Changing a minibinder against a DUF2604 domain-containing protein

The target, from a DUF2604 domain-containing protein of Hyphomicrobiales, is: MKKPDKTSPEATAHATGSKNKVTLTIVVNGEPVSVEANLNAPLNTVITKALAESGNVGQPPENWELKDEAGNVLDASKKIGDLGLASGVKLFLSLKAGAAG

The starting design, a helical minibinder of 81 residues, is: SDAEVERQSRILDALIERIPGLTLEELENALKAVTDAQEAFAAVSKGTPKEKALERKFYKVFNKLMYYIDKREEEEARAAQ

The site on the target includes the stretch N38, N40, A41, P42, N44 and T45, along with N20, K21, K49 and the group S77, K78, K79 and D82. The binder faces it with its second and third helices. The effects described come from predicted structures and computed outcomes, and real binding may differ. Each mutant is made from the current lead, at first the starting design, and compared with it.

Tighter or looser binding after T35S, in the binder's second helix?

Prediction: Tighter. T35 rests against target P42, whereas the smaller serine hydrogen bonds to the backbone of target N40 and touches K79. Binder Y59 also trades its contact with target P61 for P42, T45 and a hydrogen bond to N44. Removing a methyl group may let the surfaces settle together better. This mutant becomes the current lead.

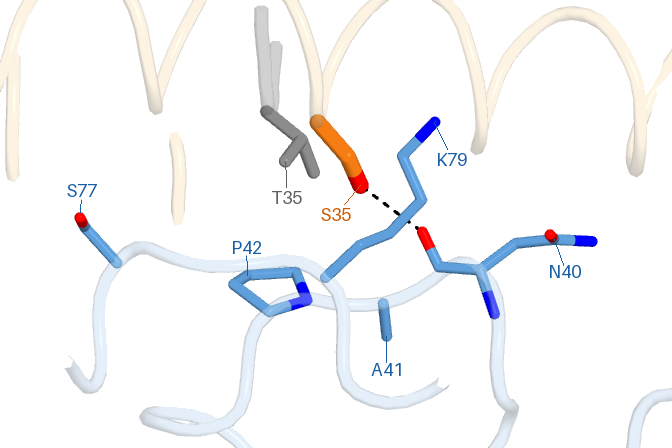
T35S, with the old side chain in gray, the new one in orange, and target N40, A41, P42, S77 and K79 in blue. The close-ups each come from a single predicted structure, whose polar contacts are dashed; the text counts only contacts that most of the models share.

What happens to affinity when M66E and A77V are introduced into the third helix?

Prediction: Affinity rises. M66 lies against target T45, while the glutamate forms a salt bridge with target K49. Position 77 has no lasting target contact before or after. A polar residue may suit position 66 better than methionine, but neither change is tested alone. Both are carried forward.

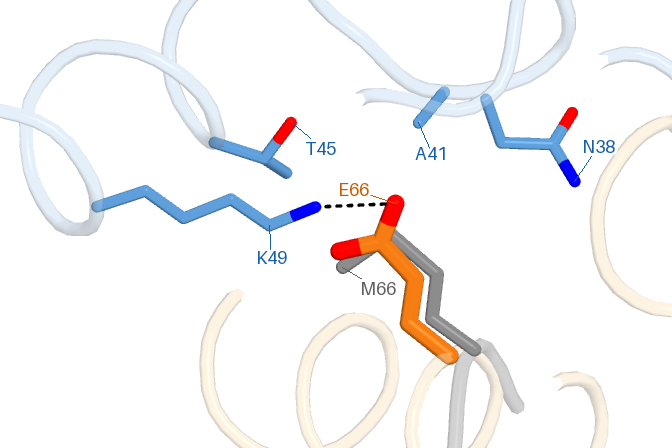
M66E beside target N38, A41, T45 and K49.

Is it true that S35T would leave binding unaffected?

Prediction: No, binding would drop. Here threonine keeps serine's hydrogen bond to the target's N40 backbone and its contacts with P42 and K79, so the contacts do not explain the loss. Serine stays.

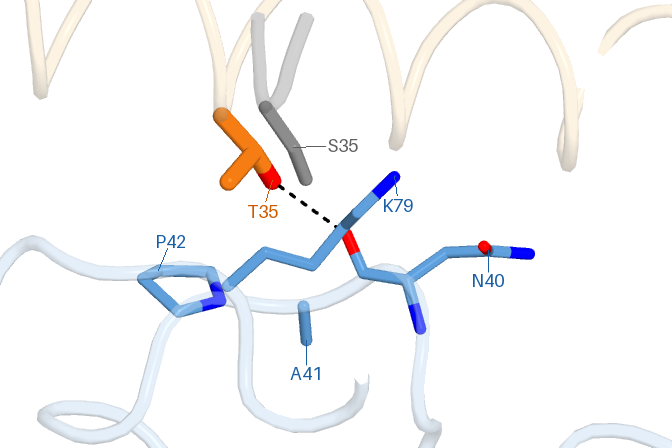
S35T beside target N40, A41, P42 and K79.

Suppose S35T and E39P were introduced together into the second helix. What would happen to binding?

Prediction: It would probably weaken greatly. E39 forms a salt bridge with target K78, but proline makes no lasting contact and may distort the helix. Binder Q38 also loses target S77, while T35 keeps the backbone hydrogen bond. S35T alone costs less, which suggests that proline adds to the damage.

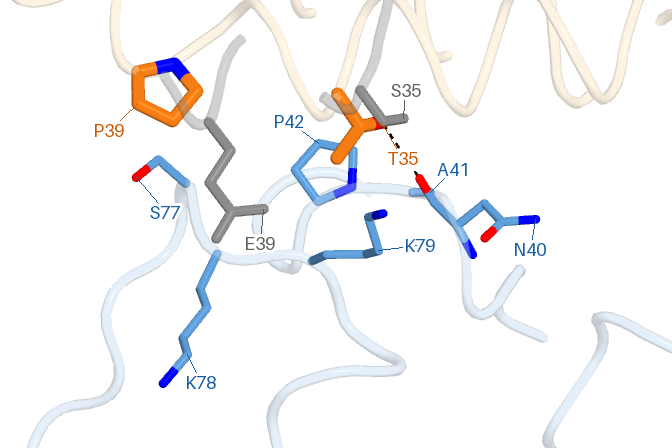
S35T and E39P beside target N40, P42, S77, K78 and K79.

Tighter or looser binding after E39Q alone?

Prediction: Much looser. Glutamine is about the size of glutamate but uncharged, and the salt bridge with target K78 dwindles to a glancing contact. Attraction to that lysine appears to outweigh any repulsion from the nearby target D82.

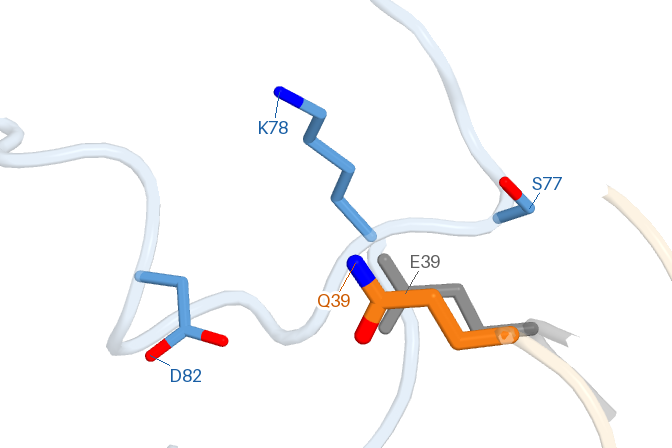
E39Q beside target S77, K78 and D82.

What happens to affinity when Q38F, E39K and E66K are introduced into the binder?

Prediction: Affinity falls sharply. In the current lead, Q38 touches target S77, and E39 and E66 pair with target K78 and K49. The mutant cannot be placed reliably on the target, so its contacts are unknown. Lysines facing lysines are a plausible cause, though the three changes cannot be separated.

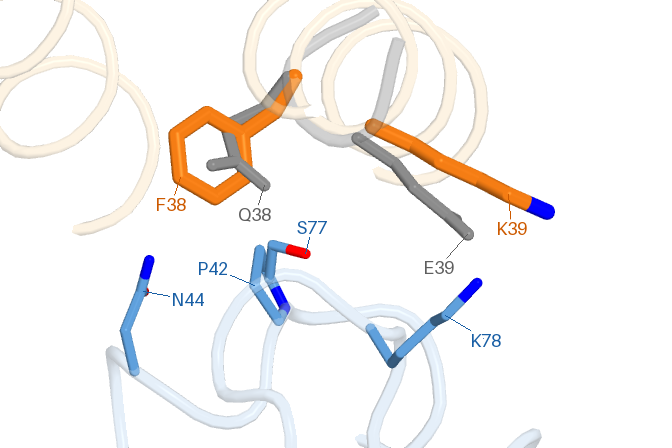
Q38F and E39K, laid onto the earlier design's pose, beside target P42, N44, S77 and K78.

Is it true that K32N and E66I would leave binding unaffected?

Prediction: No, binding would drop. In the second helix, N32 keeps lysine's contact with target N40 and adds a hydrogen bond to K79. I66 gives up the salt bridge with target K49 and lies against T45. Either change could be responsible, and the extra hydrogen bond does not rescue the pair.

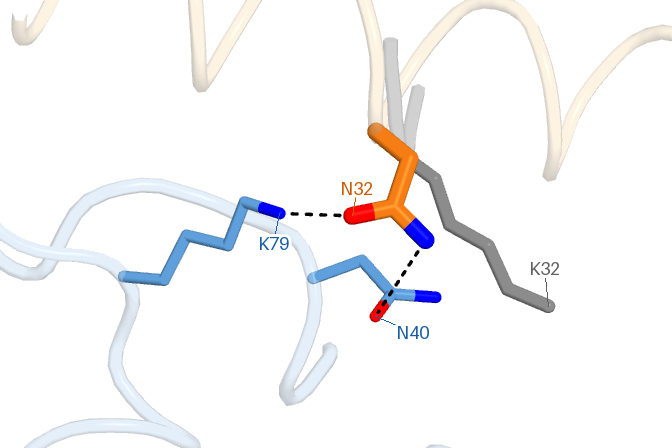
K32N beside target N40 and K79.

Suppose E39D were introduced into the binder. What would happen to its binding?

Prediction: It would probably weaken a great deal. Aspartate keeps the charge but is one carbon shorter, and it no longer pairs with target K78. Binder S35 also loses target N40, P42 and K79. New contacts, including a hydrogen bond from binder N63 to target T48, do not compensate. Position 39 seems to need reach as well as charge.

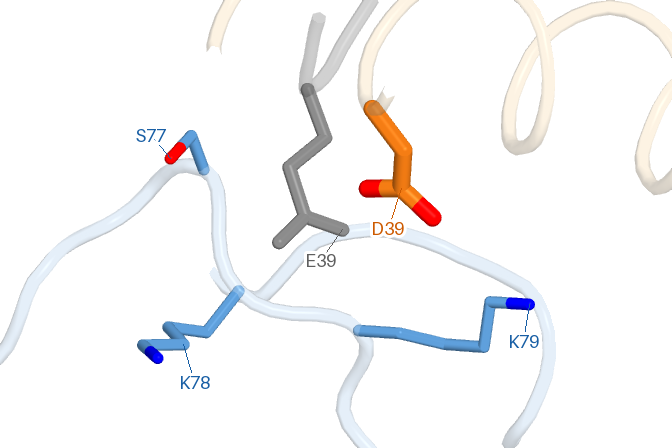
E39D beside target S77, K78 and K79.

Tighter or looser binding after L31E and E73I?

Prediction: Much looser. L31, in the second helix, nestles against target N38, N40 and A41, and glutamate keeps only A41. In the third helix, I73 loses the salt bridge with target K21 and merely grazes A15 and G17. The binder shifts, and its E28 loses hydrogen bonds to target N20 and N38. Poorer packing and the missing charge pair may both contribute.

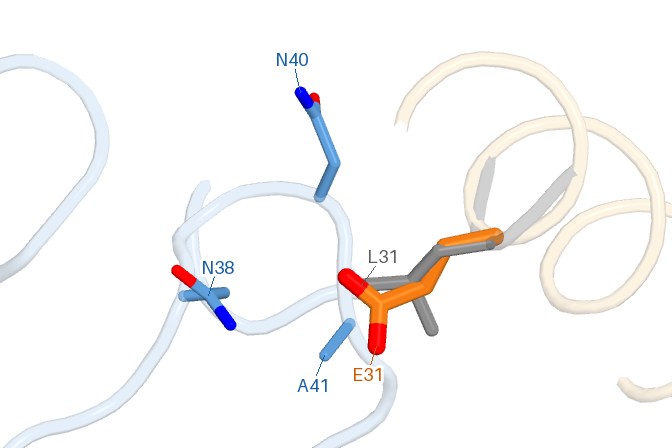
L31E, with the old binder laid onto the new pose, beside target N38, N40 and A41.

What happens to affinity when E28D and E39Q are introduced into the second helix?

Prediction: Affinity falls. E28 hydrogen bonds to target N20 and N38, while the shorter aspartate only brushes N20. Q39 touches target K78 without a salt bridge. The loss is smaller than with E39Q alone, for reasons the contacts leave unclear.

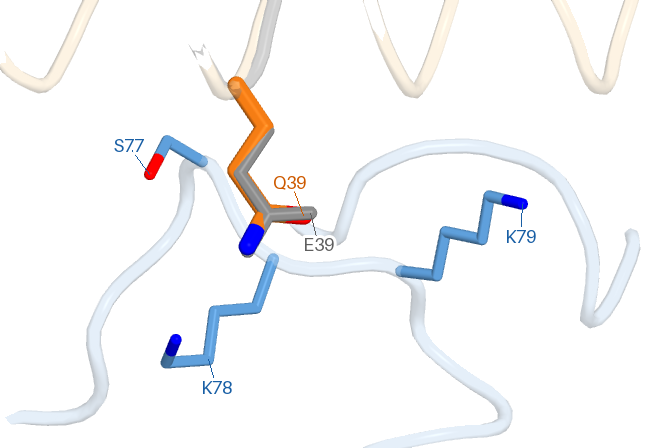
E39Q, with the old binder laid onto the new pose, beside target S77, K78 and K79.

Suppose A42E were introduced into the second helix. What would happen to binding?

Prediction: It would probably weaken greatly. Alanine just grazes target S77. Glutamate makes fuller contact with it, but binder Q38 loses S77 and binder S35 loses target P42. The larger side chain may crowd its neighbors out of place.

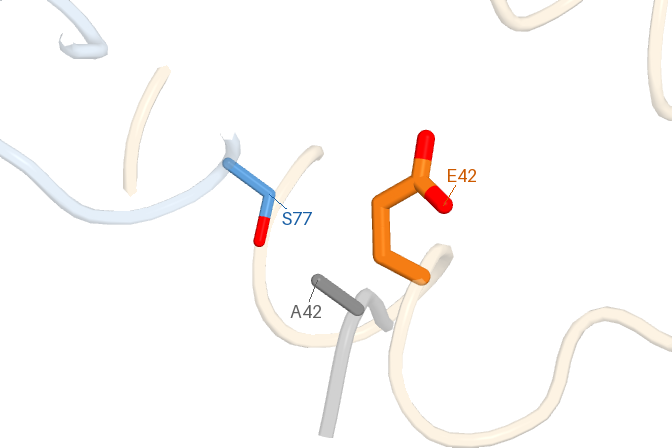
A42E beside target S77.

Tighter or looser binding after E28K?

Prediction: Much looser. E28 hydrogen bonds to target N20 and N38, and with lysine there is no dependable model of the complex. Lysine cannot accept hydrogen bonds as glutamate does, and it may be repelled by target K19 and K21.

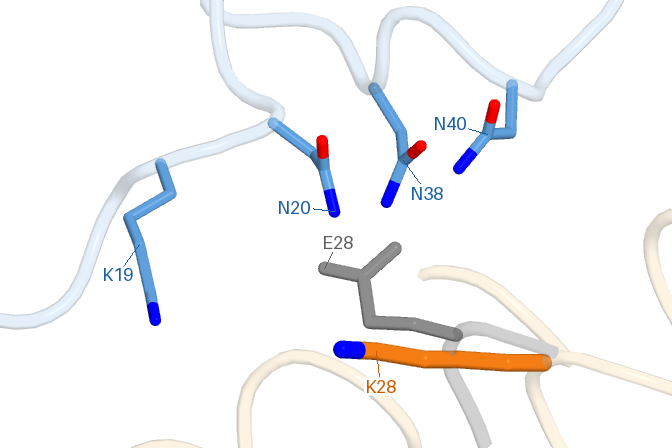
E28K beside target K19, N20, N38 and N40.

What happens to affinity when E73K is introduced into the binder?

Prediction: Affinity falls steeply. E73 pairs with target K21, and reversing its charge leaves the binder's placement uncertain. An attraction has probably become a repulsion. The current lead still carries only T35S, M66E and A77V.

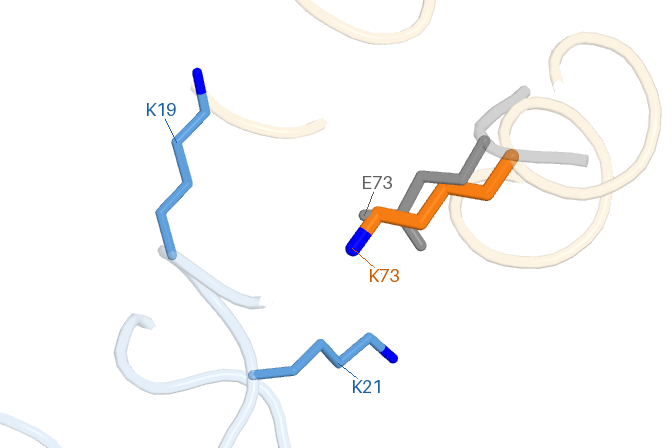
E73K beside target K19 and K21.

Is it true that K32R, Q38Y and Y59Q would leave binding unaffected?

Prediction: No, binding would rise. R32 touches target N40 as lysine did. Binder Q38 reaches only target S77, whereas tyrosine also lies against P42 and N44 and hydrogen bonds to N44. In the third helix, Q59 exchanges tyrosine's contact with target T45 for another hydrogen bond to N44. Fuller engagement around that asparagine may explain the gain, though no change is isolated. All three join the current lead.

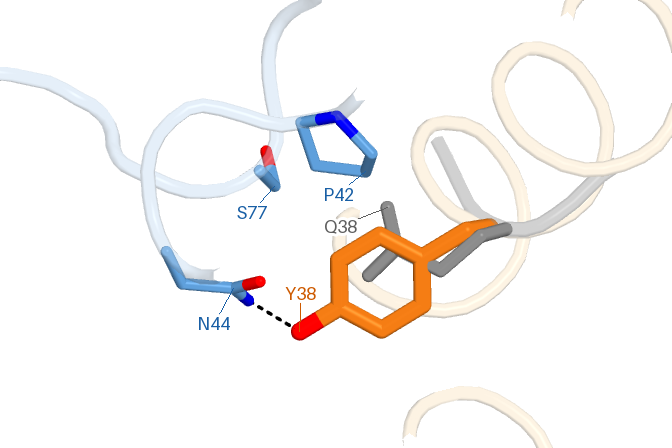
Q38Y beside target P42, N44 and S77.

Suppose E66A were introduced into the binder. What would happen to its binding?

Prediction: Probably little change at all. Alanine loses the salt bridge with target K49 and makes no lasting contact, so that bridge seems to add little here. The earlier gain from M66E and A77V may owe more to removing methionine, or to the valine. The current lead keeps E66.

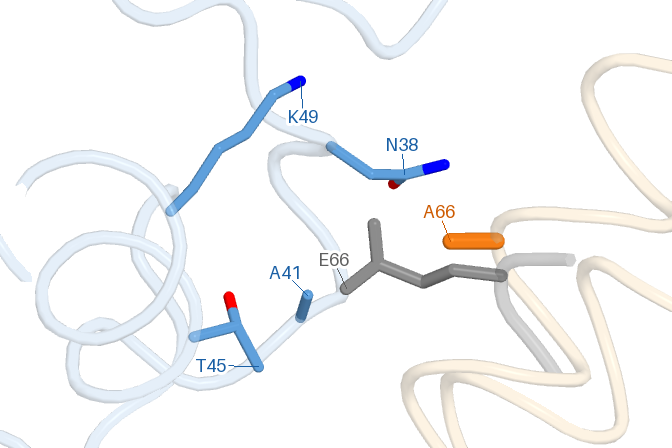
E66A beside target N38, A41, T45 and K49.

Tighter or looser binding after Y38H, F62V and D70M?

Prediction: Neither, really. H38 keeps only target S77, and both it and binder Q59 lack the hydrogen bonds to target N44. In the third helix, V62 keeps target P42 but loses T45, and M70 loses the salt bridge with target K21. The contacts do not explain why so much is tolerated, and the result cautions against treating the N44 bonds as essential. The current lead stays.

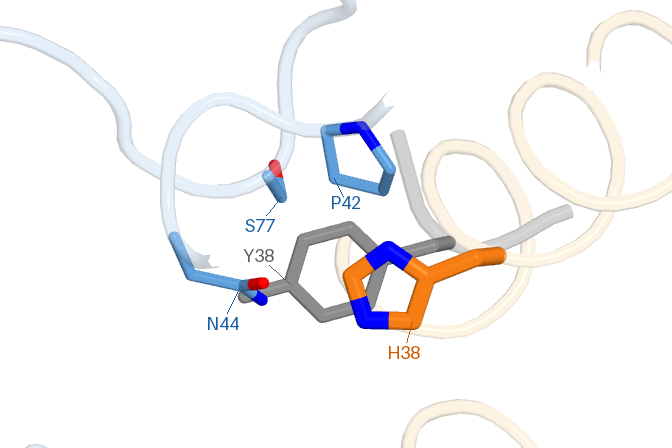
Y38H beside target P42, N44 and S77.

The best design overall carries K32R, T35S, Q38Y, Y59Q, M66E and A77V, and is predicted to bind far better than the start. Its sequence is: SDAEVERQSRILDALIERIPGLTLEELENALRAVSDAYEAFAAVSKGTPKEKALERKFQKVFNKLEYYIDKREEEEVRAAQ

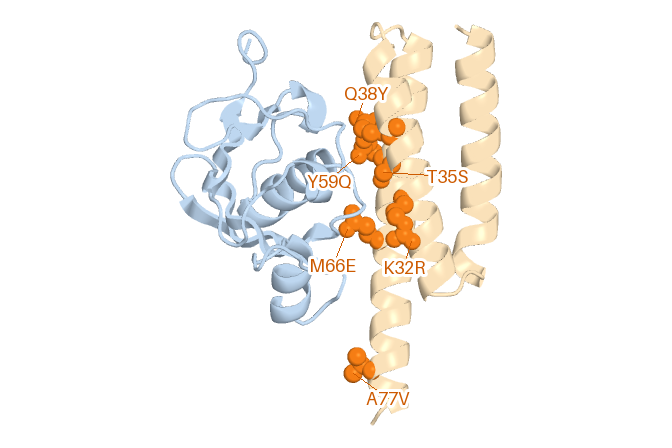
The final complex, with the target in pale blue, the binder in pale orange, and side chains that differ from the start as orange spheres.

Against this lysine-rich site, the predictions favor well-placed glutamates. The clearest case is binder E39, facing target K78, where neither glutamine nor aspartate serves. They also favor E28 for target N20 and N38, and E73 for target K21. Along the target stretch from N38 to P42, they favor serine over threonine at binder position 35 and, less certainly, leucine at 31. Binder R32, Y38 and Q59 are favored as a group. Binder D36 pairs with target K79 in the final model, but its importance is untested.

The predictions are more forgiving at binder position 66, which accepts alanine, and at 38, 62 and 70, which tolerate one combined change. They argue against lysine at 28 or 73, any tested replacement of E39, and glutamate in place of the small A42.